Mutating an antibody Fv against a Rhizobium ABM domain

Our target is an ABM domain-containing protein from Rhizobium mesoamericanum: MSTLAVIGIIEAVAGHREQLIPLLEEHRARCLRDESGTLGFNILKSNDDETKIYIYEIYRDAAAFELHLKSPSLKRWREETAGLVANVIVQKATPLE

We start from this Fv, with VH and VL each numbered sequentially: VH: EVKLEESGAELVRPGASVTLSCAASGYTLTSDIAHWVKQPPVGGLEWIGTLVTRNDFTAYNQNFKGRATLTADKSSSTAYMELRSLTSEDSAVYYCTRVQLIDDEDDFVFSMHYWGQGTSVTVSS VL: DIQMTQSPSSLSASLGGKVTITCQSSQDILGEVGWYQHKPGKGPRLLIHYAYNLAPDIPSRFSGSGSGRDYSFSISNLEPEDTATYYCLQEQVASYTFGAGTKLELK

Structure prediction before any mutation:
């Protein structure tokens, strides 16, 4: 099984989480529409920290994740969110059945 | 053609402040990101801080926290760095580097693409 | 803060040869690495962005690769003007970190 999960924590600049959410939703829509190897992309608001957004992504394999990292949507996301994101933490995981 | 013009060399006393400037030309009417980078006489490049001119967001290297202030004049496309409480260890070349923000570009270059030639700061003892 | 461990600190190499420089980050940085050339008396020059993309007007003998925490930068067909100090930079978000640099000298 070569499926790859990616768990991310996006820290918004204080007071800007709500500005990020629609941009992230559009990024998700572009990824799921345009990237055949991007199988899932879930966005969650932290209940405990007003600056945190969690992401949970599923990729067909590591090569699909590498293609996602090269995507026009990710570059657009970086340009659109300059000054709105304070930190990002990403961890790779293997899904268990 | 994008050009960055940095202010001239500075000779300052210990404990003083200096303000360095970085004017950009050749940009379209867009916002940008301005970074400042230190090159000491010995050692490697060190990031000082970043200003996003679109919303005035700033971030600073912990080594410069409380001593550096980044600002910009958007009408002149000029970024500024004030560095306070200078010591001889602040004698260095200081670079301005800028990233142009252009909506929806497939070829967006987030990396530090445009660089000035540097401003020499000498802190006299 | 994200640490960048750059290796080696210095290199000597022959004209026409190939060298490889590495950077390891303390966490996954999603390929958000730039590689820079710095020569005395000049501002740094962007060579590679997004870990593998050539910057505008950079010759294809420069290349980058890697993912996750491990990134590599190579110069093939070395020329005398490649004598410089090379830096990786993590560019993920708001807390930029240069590697310590690699001084390259050609014989």

Every structure and every effect on binding here comes from computational prediction, and none from measurement.

Let's begin with VL Q27Y/Y52D. VL Q27 has no stable contact, while VL Y52 rests against target K70. The pair is predicted to be neutral, so the starting design remains our best so far, the incumbent. The new tyrosine finds no partner, and the aspartate forms a salt bridge with K70, perhaps an even trade for the packing.

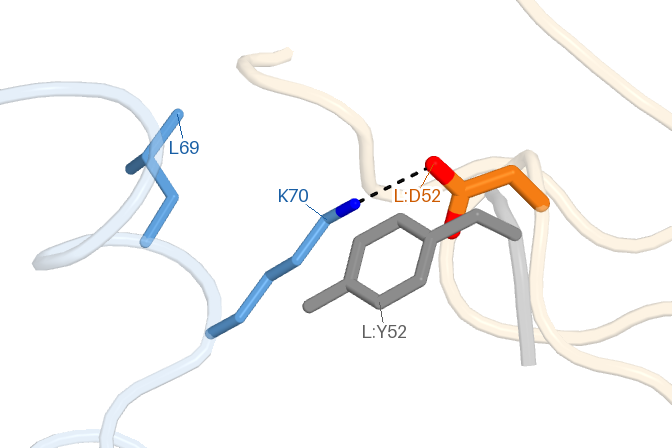
VL Y52D beside target L69 and K70, with the old side chain gray, the new one orange and target residues blue. Throughout, dashed lines are the polar contacts of just the one model drawn; the description keeps to bonds found in a majority of the models.

Now take VH V109F, at a CDR-H3 valine that makes no lasting contact. This is predicted to diminish binding. The phenylalanine reaches target K75, but VH I102 loses its backbone hydrogen bond to target E79, and VH D104 its salt bridge with target R76. Accommodating the ring may displace the loop.

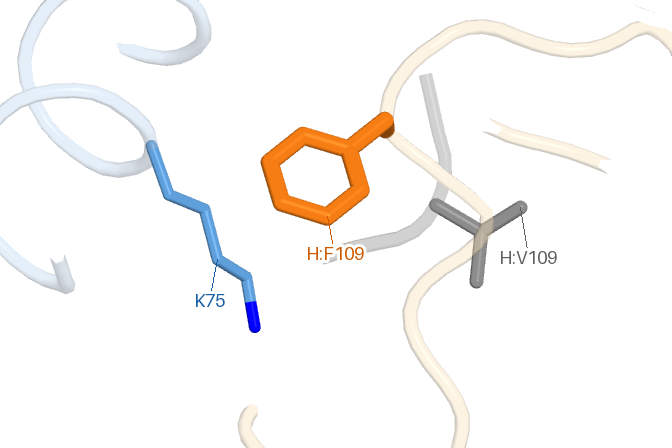
VH V109F with target K75.

What about VH I102N/VL L30W? The isoleucine's backbone bonds to target E79, and the leucine lies against target F65, L69 and V90. The combination is predicted to be severely damaging. The complex can no longer be modelled reliably, so we have no contacts to interpret and cannot blame either mutation alone.

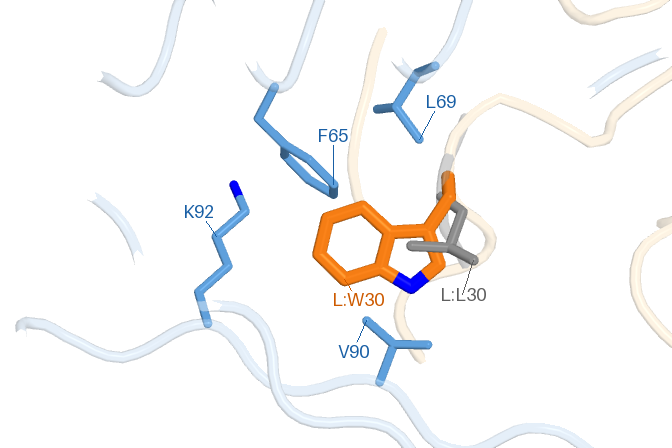
VL L30W among target F65, L69, V90 and K92.

VL Q92L replaces a CDR-L3 glutamine that only grazes target R78 and V88. It is predicted to boost binding, and this mutant becomes the incumbent. The leucine grazes the same residues, so the contacts leave the gain unexplained.

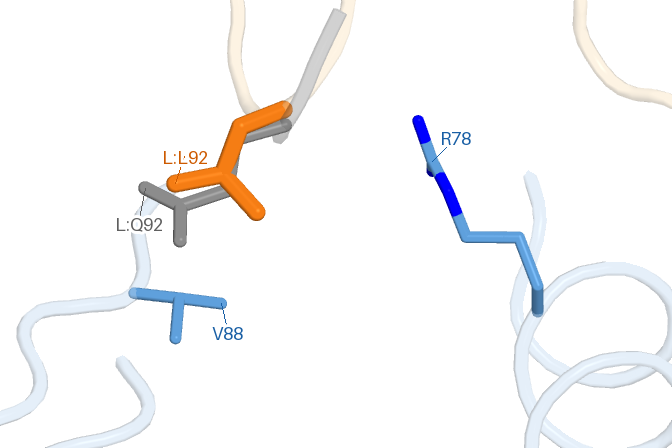
VL Q92L near target R78 and V88.

On that background comes VH R54W. The arginine forms a salt bridge with target E79 and hydrogen bonds to the backbone of E79, E80 and A82. Replacing it is predicted to be strongly deleterious. Tryptophan merely leans on A82, and the bond from VH I102 to E79 disappears too. A neutral ring apparently cannot stand in for a charged group that donates several hydrogen bonds at the end of a helix.

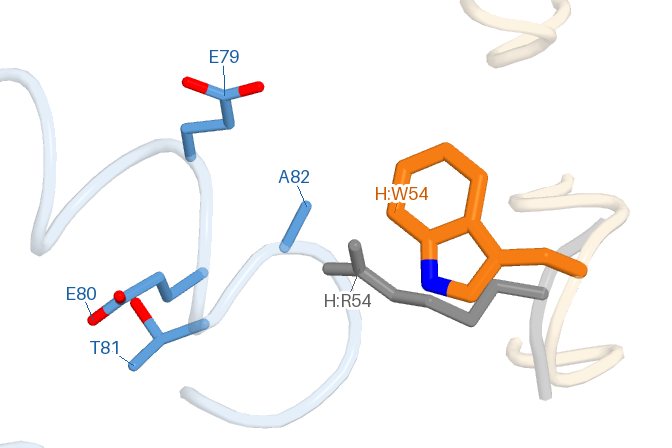
VH R54W beside target E79, E80, T81 and A82.

In VH F57V/VL A94V, we change a phenylalanine that covers target V13 and G83, and an alanine that brushes target A86. The mutant is predicted to be damaging. VH V57 only skims target V13, H16 and G83, and VL V94 skims target V85 and A86. VH R54 also loses its salt bridge. The missing ring is a plausible cause, though the two mutations are not separated.

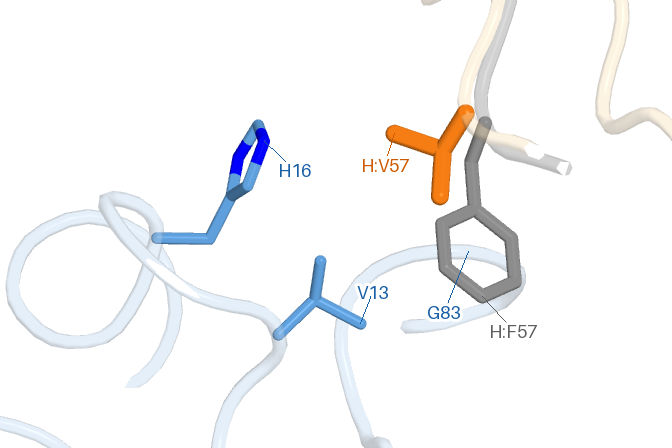
VH F57V with target V13, H16 and G83.

VH F57V/I102P removes the same ring, along with the isoleucine whose backbone bonds to target E79. Here binding is predicted to diminish sharply. The valine settles against target G83 and L84, and the proline touches E79 without the hydrogen bond. Proline has no backbone NH and restricts loop shape, which may compound the loss of the ring.

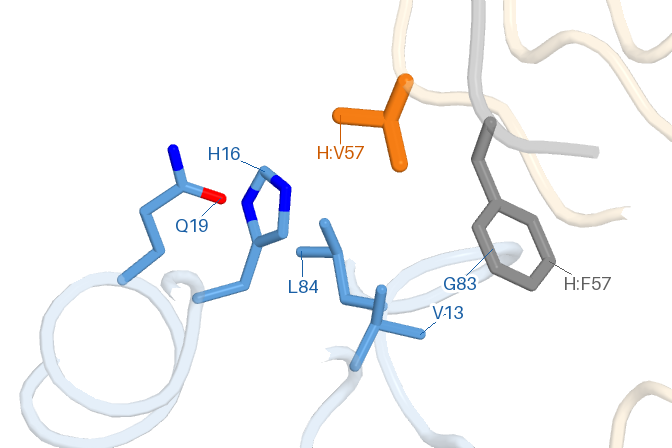
VH F57V among target V13, H16, Q19, G83 and L84.

Next is VH V109F/VL G31L, where neither original residue has a stable contact. The pair is predicted to be beneficial, and both mutations join VL Q92L in the incumbent. VL L31 now nestles against target L69 and K70, while VH F109 has no steady partner. CDR-H3 also trades backbone bonds, losing the one from VH I102 to target E79 and gaining one from VH E105 to target K75. The leucine's new packing is a tempting explanation, but this mutant alone cannot divide the credit.

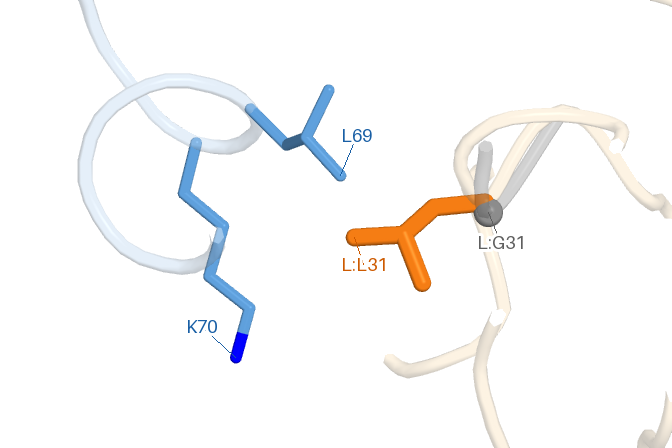
VL G31L beside target L69 and K70.

VL L31V shortens that leucine where it meets target L69 and K70. The change is predicted to be deleterious. Valine keeps L69 but misses K70, and VL Y50 loses its contact with that lysine as well. With position 31 now isolated, we can infer that leucine's reach matters.

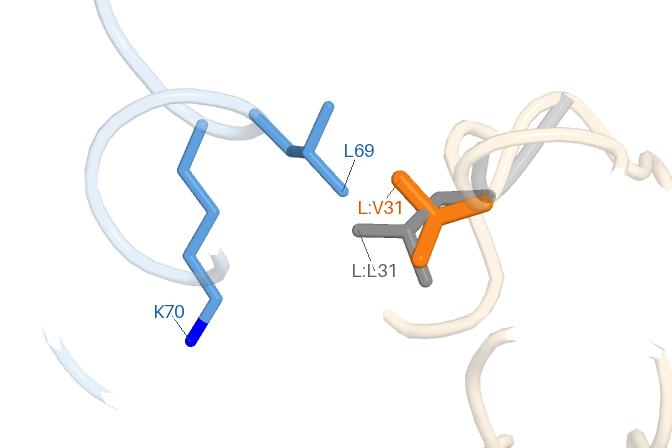
VL L31V with target L69 and K70.

Staying in CDR-L1, VL D28A replaces the aspartate that pairs with target K92. This is predicted to diminish binding. Alanine makes only glancing contact with target V90, and the lost salt bridge is the likely cost.

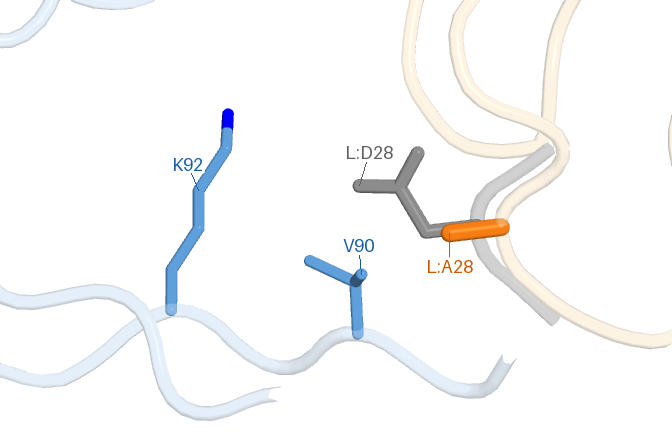
VL D28A near target V90 and K92.

VH D103T replaces another aspartate, one in faint contact with target E79. The mutation is predicted to be tolerated, with no real gain, and the incumbent stays. Threonine's contact is just as faint, so this side chain probably contributes little either way.

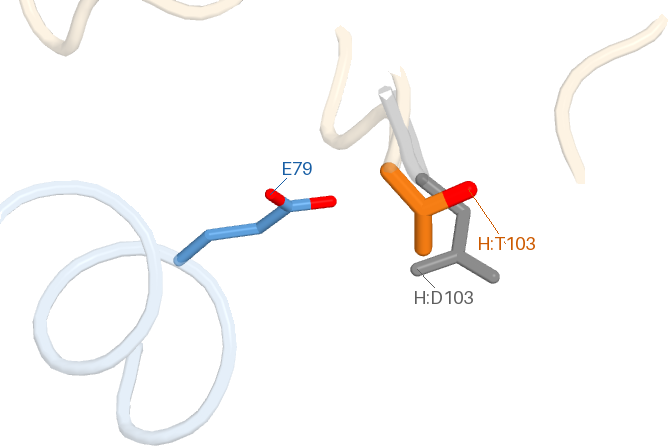
VH D103T with target E79.

Consider VH I102P/F110N. In the incumbent, the isoleucine just brushes target E79, and the phenylalanine lies against target R78. Together these mutations are predicted to be damaging. Proline makes fuller contact with E79, but asparagine hardly reaches R78, and VH R54 and VH N55 each lose a bond to the target backbone. Uncovering R78, stiffening the loop, or both could be responsible.

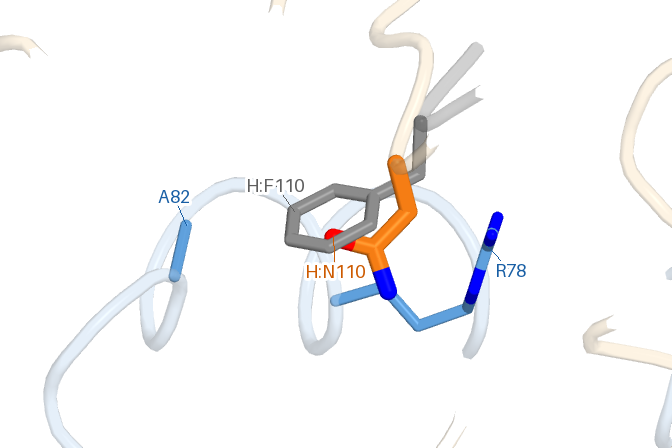
VH F110N beside target R78 and A82.

We return to VH F57V/VL A94V, now on the current incumbent. The phenylalanine still covers target V13 and G83, and the alanine has no stable contact. The pair is predicted to be deleterious here too. VH V57 keeps G83 but lets go of V13, while VL V94 only grazes target A86. Valine may simply be too small to span the patch that the ring covers.

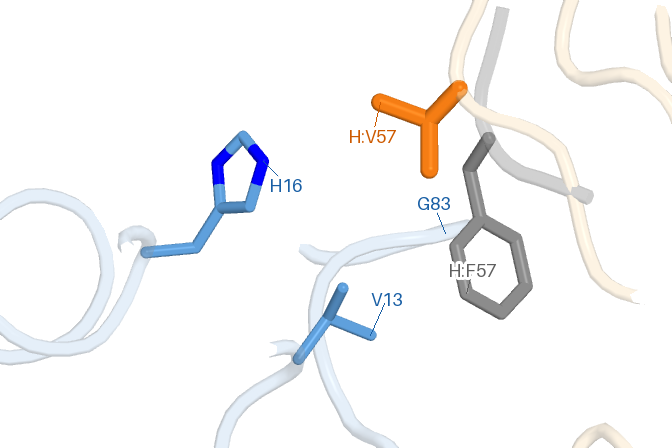
VH F57V near target V13, H16 and G83.

VH D107S/VL L30Y changes an aspartate that skims target K75 and a leucine that sits on target L69 and V90. This mutant is predicted to diminish binding greatly. Serine still skims K75, and tyrosine keeps the packing and even adds a hydrogen bond to the V90 backbone. However, the salt bridge from VL D28 to target K92 breaks, as do hydrogen bonds from VH N55 and VH E105. The larger ring may shift the Fv, although we cannot rule out the serine.

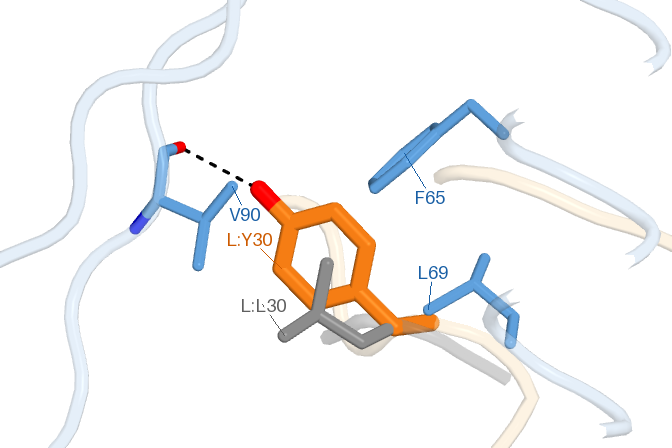
VL L30Y among target F65, L69 and V90.

Then we have VH F108Y/VL E32D. The phenylalanine rests on target E79 and bonds through its backbone to target K75, while the glutamate pairs with target R78. The result is predicted to be neutral, and the incumbent is kept. Tyrosine has no stable contact, but aspartate preserves the salt bridge, and VH F109 now meets K75, which may compensate.

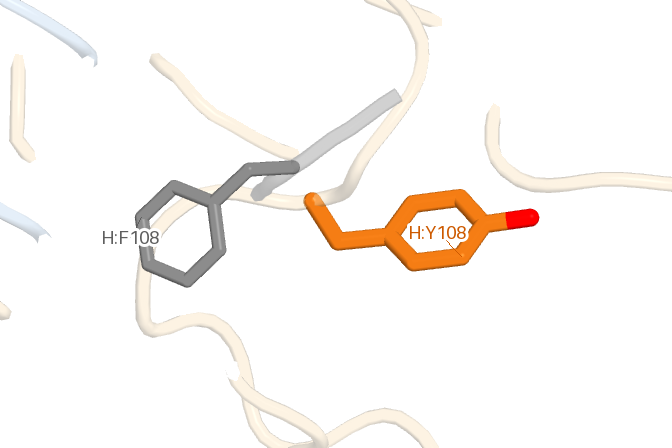
VH F108Y, with the old binder laid onto the new pose and no target residue close enough to draw.

In VH N55H/VL L31V, the original asparagine bonds to the backbone of target A82, and the leucine contacts target L69 and K70. The combination is predicted to be damaging. Histidine keeps the bond and adds packing against target G83 and L84, but valine again misses K70. Since VL L31V is unfavorable by itself, it could account for the decline, and the histidine's effect remains open.

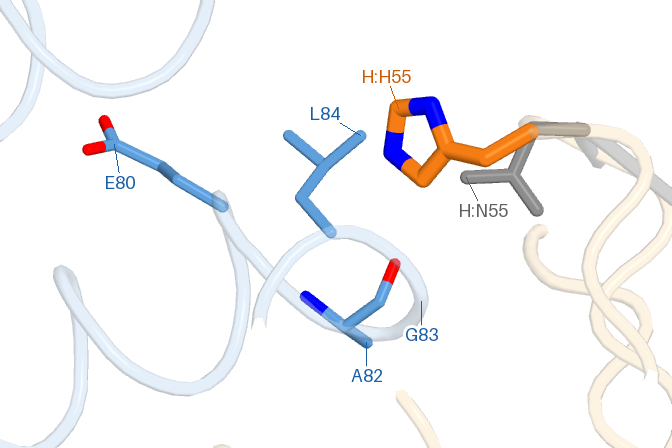
VH N55H beside target E80, A82, G83 and L84.

The best design, then, carries VH V109F and VL G31L/Q92L, which together are predicted to boost binding greatly over the start: VH: EVKLEESGAELVRPGASVTLSCAASGYTLTSDIAHWVKQPPVGGLEWIGTLVTRNDFTAYNQNFKGRATLTADKSSSTAYMELRSLTSEDSAVYYCTRVQLIDDEDDFFFSMHYWGQGTSVTVSS VL: DIQMTQSPSSLSASLGGKVTITCQSSQDILLEVGWYQHKPGKGPRLLIHYAYNLAPDIPSRFSGSGSGRDYSFSISNLEPEDTATYYCLQELVASYTFGAGTKLELK

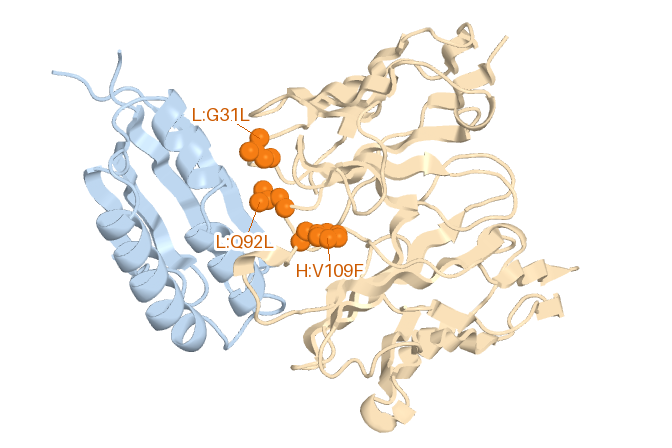
The final complex, with the target pale blue, the binder pale orange and side chains that differ from the start as orange spheres.

So what does this target want? The predictions favor complementary charges: an arginine at VH 54 for target E79 and the nearby backbone, an acid at VL 28 for target K92, and probably an acid of either length at VL 32 for target R78. They also favor hydrophobic side chains of suitable reach, most clearly leucine at VL 31 against target L69 and K70. Leucine at VL 92 is favored too, for no evident structural reason.

Paired mutations suggest, less firmly, keeping phenylalanine at VH 57 over target V13 and G83, phenylalanine at VH 110 against target R78, and leucine at VL 30 on target L69 and V90. With the same caution, they argue against large aromatics at VL 30 and proline at VH 102. And be wary of a new contact that costs an established salt bridge, a trade these predictions repeatedly disfavor.